# A nanobody against cytochrome b-c1 complex subunit 7, residue by residue

A methionine on a helix of cytochrome b-c1 complex subunit 7 lay at the heart of the modelled site, ringed by nonpolar side chains from a nanobody. The structures and every effect on binding described here came from computational prediction, and none was measured.

Target sequence: MNSSLKLVTSSAFKQSVRGFKVPDSVRRWAFGVSGFNQYGLYRNDLMQETPEVVEALRRLPMPLQDERTFRIQRAMQLSLQKSILPKSEWVSFEENEEKGHYLDALLAEVKKEMEEKNSWAKKI

Starting nanobody: EVQVVESGGGLVQPGGSLRLSCAASGFTFSFGSSMIGWYRQAPGNQHERVAIITSGGDTKYPDSVKGRFTISRDNAKNTGYLQMNSLKSEDTAVYYCATFRVHGGLKLAIYWGQGTQVTVSS

Numbering runs sequentially along each chain and follows no antibody scheme. The methionine, target Met76, met binder Tyr39, Phe100 and Ile110. Framework residues covered target Leu80, CDR2 made polar contacts with target Glu49 and Asp66, and CDR3 lay along the target's N-terminal strand. Each candidate was compared with its parent sequence, the best design up to that point.

## The face against the Met76 helix

The replacement I52Y, in CDR2, was predicted to be very harmful. Ile52 had rested against target Thr69 and Gln73, whereas the tyrosine candidate could not be placed reliably on the target. The larger ring may not have fitted beside the helix.

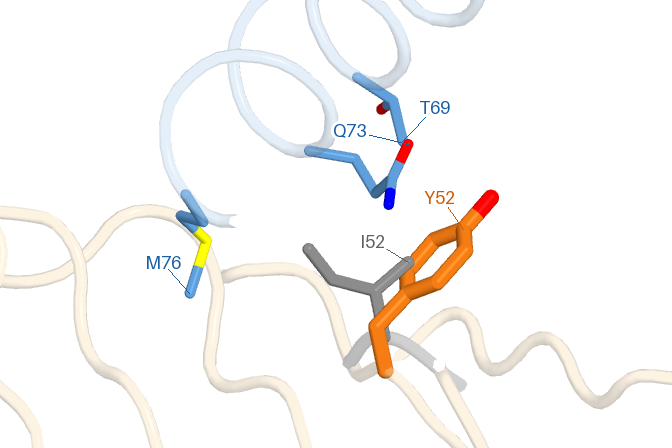
I52Y with target Thr69, Gln73 and Met76, showing the old side chain in gray, the new one in orange and the target's residues in blue. These views use one predicted model apiece and draw its polar contacts as dashes; the description keeps to bonds found in a majority of the models.

G37R, in CDR1, was far inferior by the score. Gly37 had only grazed target Met76, and arginine left no dependable model of the complex. A long, charged side chain was probably hard to accommodate by this nonpolar patch.

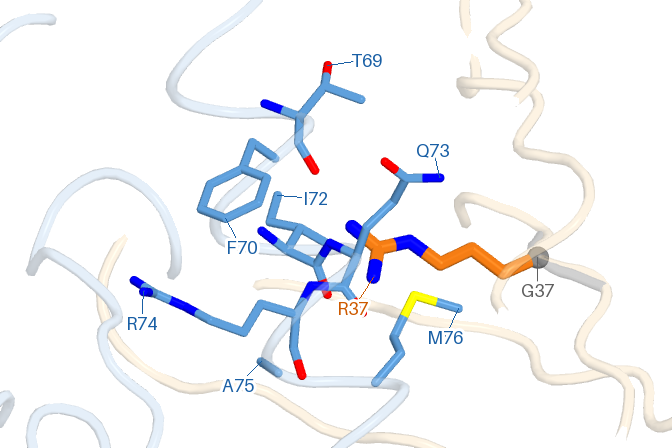
G37R laid onto the parent's pose, with target residues including Ile72, Gln73 and Met76.

In CDR3, F100M was predicted to be strongly harmful. Phe100 had pressed against target Ile72 and Met76, but with methionine the binding arrangement became uncertain. Both side chains are hydrophobic, which suggested that the ring's shape mattered.

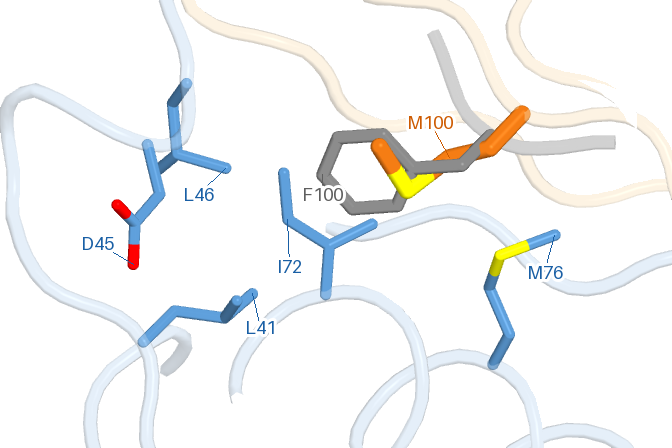
F100M with target Leu41, Leu46, Ile72 and Met76.

A candidate combining T99V and I110Y in CDR3 was much inferior by the score. Thr99 had brushed target Met76, and Ile110 had packed against Met76 and Ser79. No convincing complex emerged, and this candidate alone could not apportion the loss between its replacements.

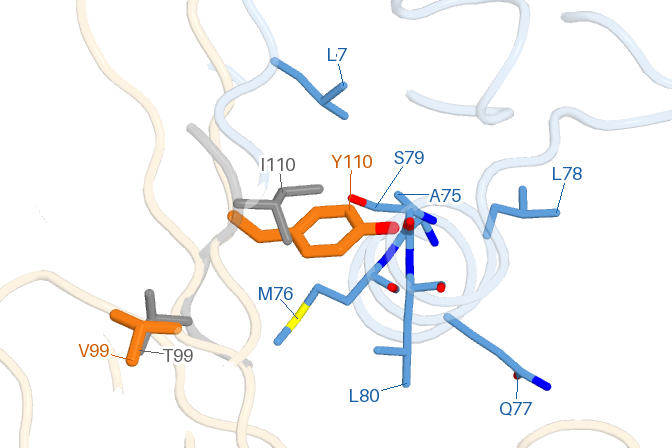
T99V and I110Y laid onto the parent's pose, with target Leu7, Ala75, Met76 and Ser79.

I36V, in CDR1, was predicted to be harmful. Isoleucine had made marginal contact with target Met76, while valine kept no consistent contact. The nanobody shifted, and its Ser55 settled against target Glu49. The missing methyl group may have supported the nanobody's own fold.

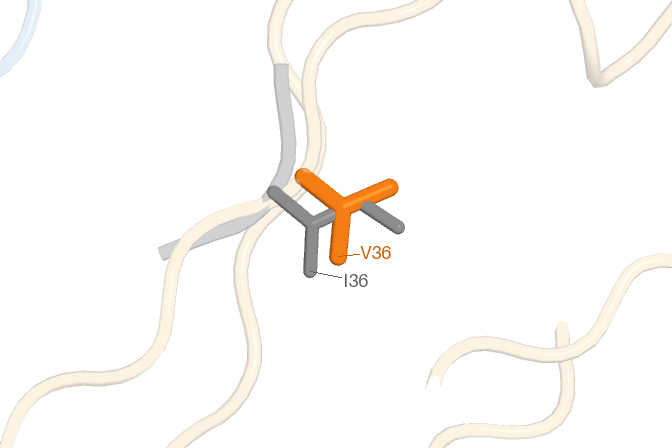
I36V, with no target residue near enough to be drawn.

The CDR3 replacement I110L was inferior by the score. Leucine retained the contacts with target Met76 and Ser79 and added Ala75, while a shift in pose brought binder Met35 against target Thr69 and Met76. These added contacts did not explain the decline.

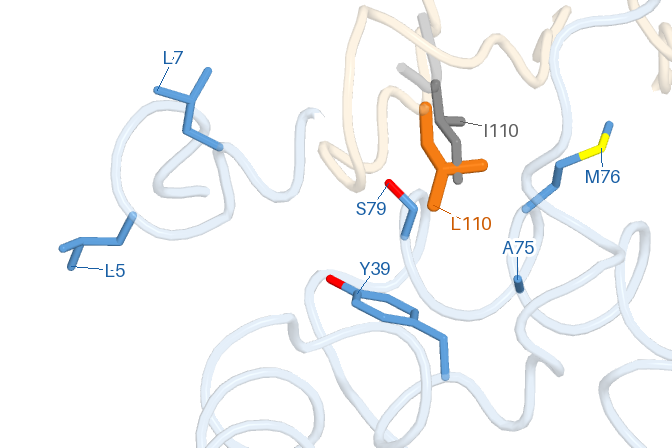
I110L with target Leu5, Leu7, Ala75, Met76 and Ser79.

On its own, I110Y was predicted to be severely harmful. Isoleucine's packing against target Met76 and Ser79 gave way to an unreliable pose, perhaps because tyrosine was too bulky. This replacement was thus enough to account for the earlier pair's result, leaving the effect of T99V unknown.

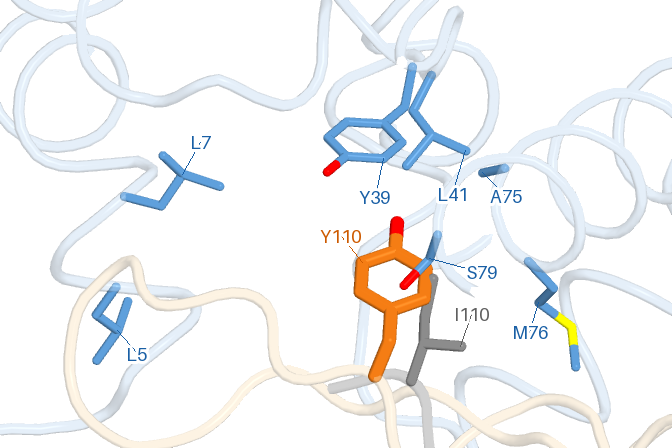
I110Y with target Leu5, Leu7, Met76 and Ser79.

## The rim of the site and the N-terminal strand

Together, T54S in CDR2 and A109K in CDR3 were inferior by the score. Thr54 had skimmed target Thr69, and serine made no lasting contact. Ala109 had just reached target Lys6, whereas lysine lay against Ser4. A positive charge near Lys6 might have been unfavorable, but neither replacement was tested separately.

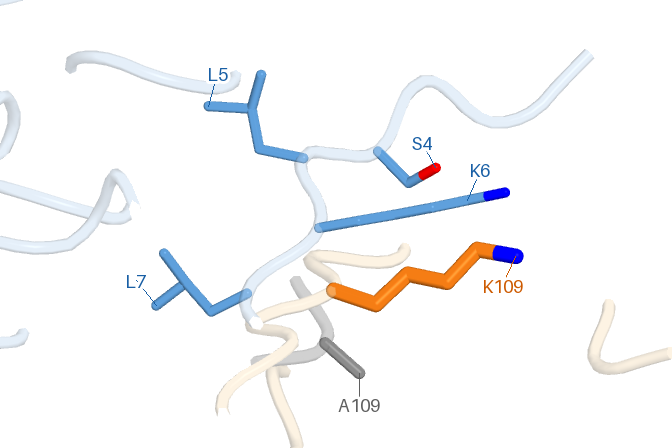
A109K with target Ser4, Leu5, Lys6 and Leu7.

K107H, in CDR3, was predicted to be helpful. Lysine had lightly touched target Leu7 and Val8, and histidine only grazed Leu7. The gains lay elsewhere: binder Met35 packed against target Thr69 and Met76, and binder Phe100 against target Leu46. The shorter, mostly neutral side chain may have let the loop sit better. This candidate became the parent sequence.

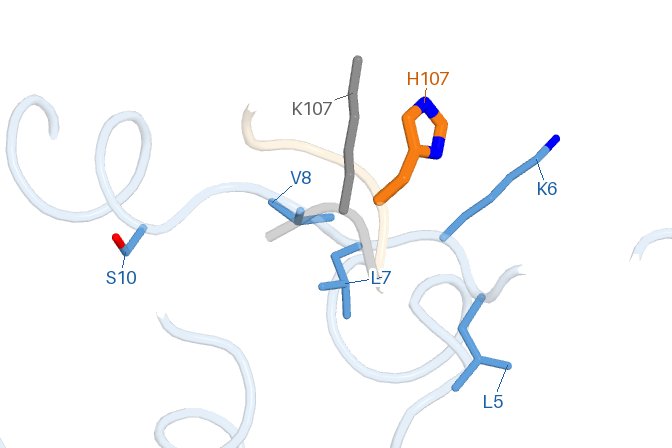
K107H with target Lys6, Leu7, Val8 and Ser10.

## CDR1 and the Glu49 loop

S34T, in CDR1, was far inferior by the score. Neither serine nor threonine held a steady contact with the target, so the contacts offered no explanation.

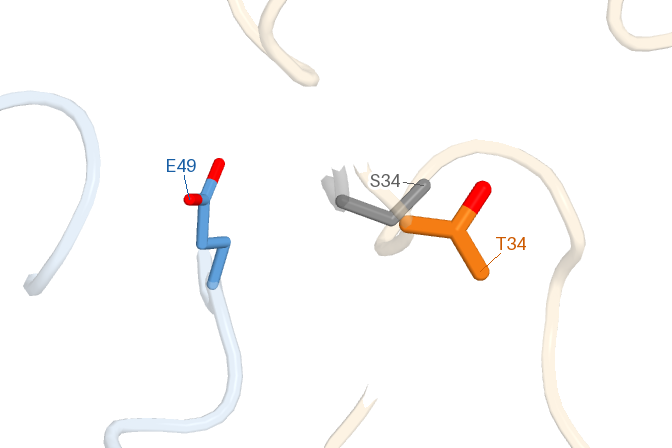
S34T with target Glu49.

Pairing G32L with S34T gave a candidate that was superior by the score. Leu32, like the glycine before it, scarcely touched target Glu49, but Thr34 now formed a hydrogen bond to that residue, whose carboxylate is a natural partner for a hydroxyl. Binder Phe31 gained packing against target Gln48 and Thr50, and binder Met35 against target Gln73, while binder Ala98 lost contact with target Met76.

Because S34T alone had fared poorly, leucine may have restricted the flexible loop in a way that positioned the threonine. G32L was not tested alone, however, so its separate contribution remained unknown. Both replacements entered the parent sequence.

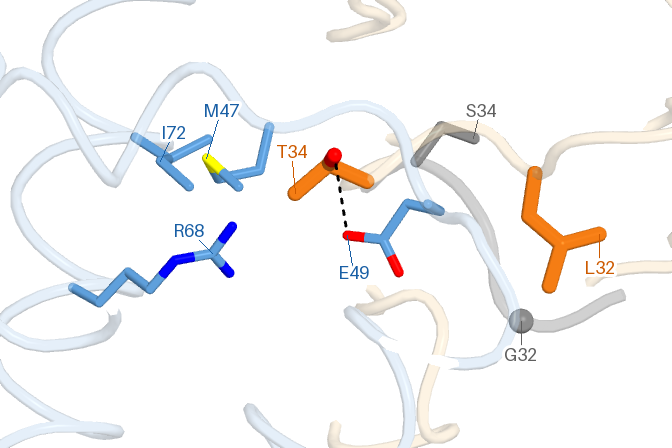
G32L and S34T with target Met47, Glu49, Arg68 and Ile72.

## CDR3 between strand and helix

Tried again in this parent sequence, I110L was predicted to be very harmful. Here Ile110 had packed against target Leu5, Ala75, Met76 and Ser79 and shared a backbone hydrogen bond with Leu5. Leucine kept all but the Ala75 contact.

Farther away, binder Gly105 and Leu106 gained backbone hydrogen bonds to target Gln48 and Thr9, respectively, and binder Ser33 met target Glu49. However, the binder lost Thr34's hydrogen bond and Phe31's packing. Leucine had now fallen short in two backgrounds, suggesting that isoleucine's branching suited this position.

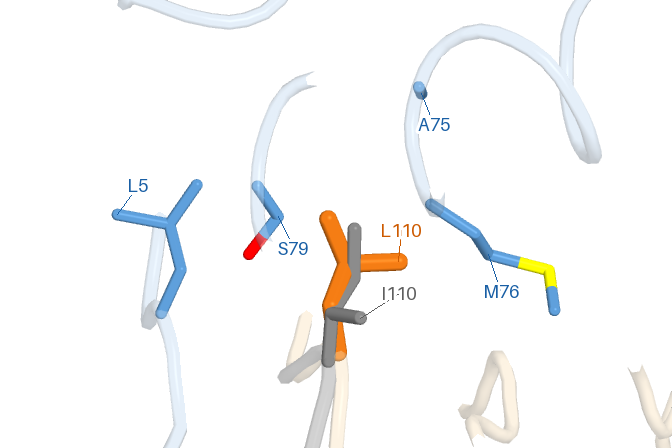
I110L with target Leu5, Ala75, Met76 and Ser79.

Next door, A109S was superior by the score. Alanine had brushed target Leu5, and serine brushed both Leu5 and Lys6. Binder Gly105 gained a backbone hydrogen bond to target Gln48, binder Leu106 paired its backbone with target Thr9, and binder Tyr111 packed against target Lys6. A small polar residue may have helped CDR3 align with the strand. The replacement was carried forward.

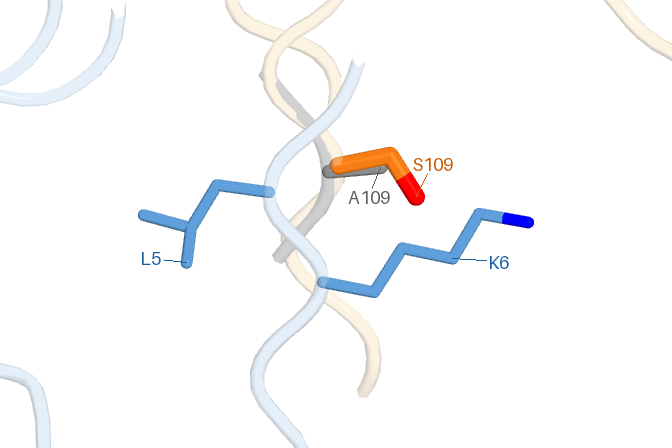
A109S with target Leu5 and Lys6.

## CDR2 and the base of CDR3

T99I was predicted to be highly harmful. Thr99 had made only glancing contact with target Met76, yet the isoleucine candidate had no trustworthy pose. Threonine's size or hydroxyl may have supported the base of CDR3.

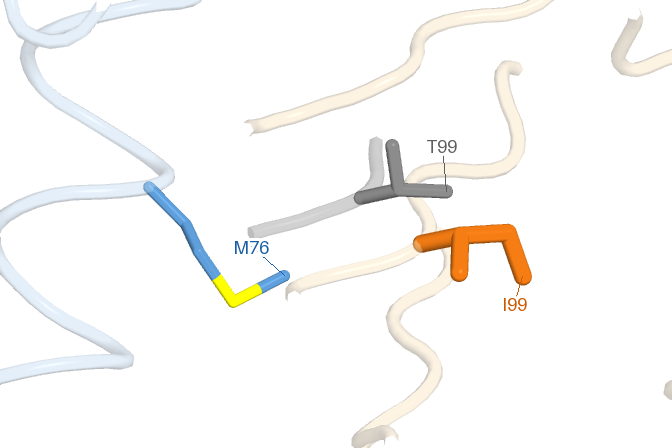
T99I with target Met76.

The CDR2 pair I52W and S55L was far inferior by the score. In the parent sequence, Ile52 had lightly touched target Thr69 and Gln73, and Ser55 had hydrogen-bonded to target Glu49. The candidate could not be positioned with confidence. Tryptophan's bulk, the loss of serine's hydroxyl, or both could have been responsible.

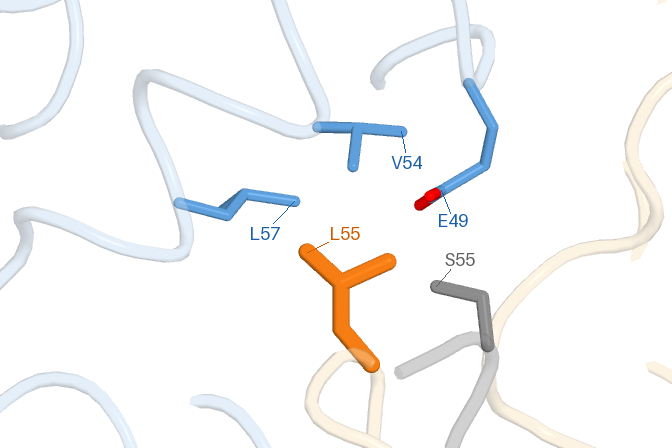
S55L laid onto the parent's pose, with target Glu49, Val54 and Leu57.

F100L, in CDR3, was predicted to be strongly harmful. Phenylalanine had spanned target Leu41, Ile72 and Met76, while leucine reached only Met76. Binder Thr34 gained packing against target Glu49, but the contacts of binder Phe31, Gly105 and Tyr111 with target Thr50, Gln48 and Lys6, respectively, disappeared. Like methionine, leucine seemed unable to stand in for a broad aromatic ring.

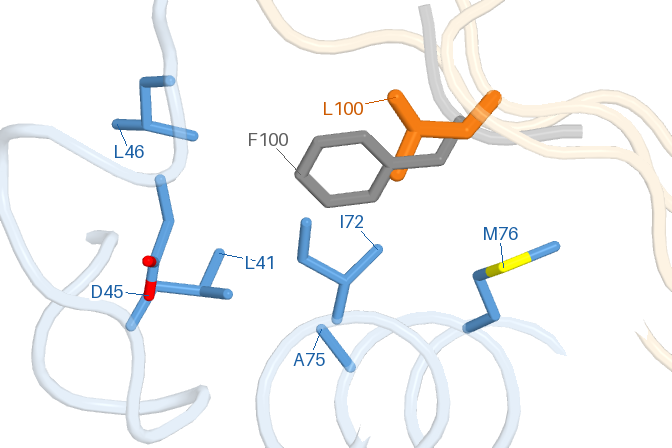
F100L with target Leu41, Leu46, Ile72 and Met76.

## The interface as a whole

The best candidate carried G32L, S34T, K107H and A109S, and was far superior to the starting nanobody by the score.

Final sequence: EVQVVESGGGLVQPGGSLRLSCAASGFTFSFLSTMIGWYRQAPGNQHERVAIITSGGDTKYPDSVKGRFTISRDNAKNTGYLQMNSLKSEDTAVYYCATFRVHGGLHLSIYWGQGTQVTVSS

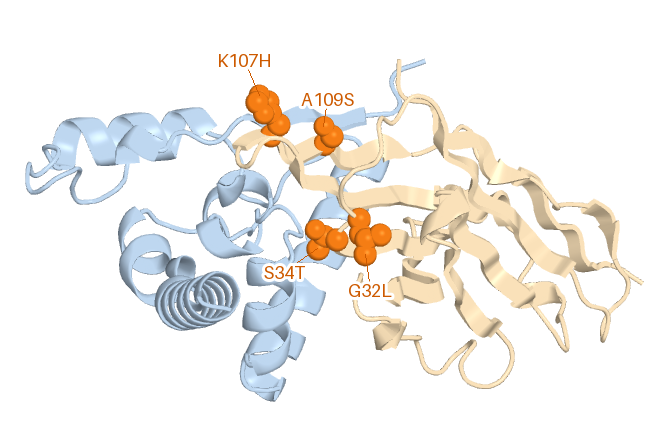
The final complex, with the target in pale blue, the binder in pale orange and the side chains that differ from the start as orange spheres.

The predictions favored a closely fitted nonpolar surface over target Ile72, Met76 and Leu80. The binder supplied it through Met35, Tyr39, His47, Tyr96 and Trp112, along with an aromatic ring at position 100 and isoleucine at 110. Around this core, the favored design offered hydroxyls at positions 34 and 55 to target Glu49, with Thr34 favored only alongside Leu32. Binder Phe31 covered target Gln48 and Thr50, and binder Lys60 formed a salt bridge with target Asp66.

Along the target's N-terminal strand, the models favored backbone pairing through binder Leu106, Leu108, Ile110 and Trp112, with histidine at 107 and serine at 109. They argued against the bulkier side chains tried at binder positions 37, 52, 99 and 110, against shortening Ile36, and against even conservative replacements of Phe100 or Ile110.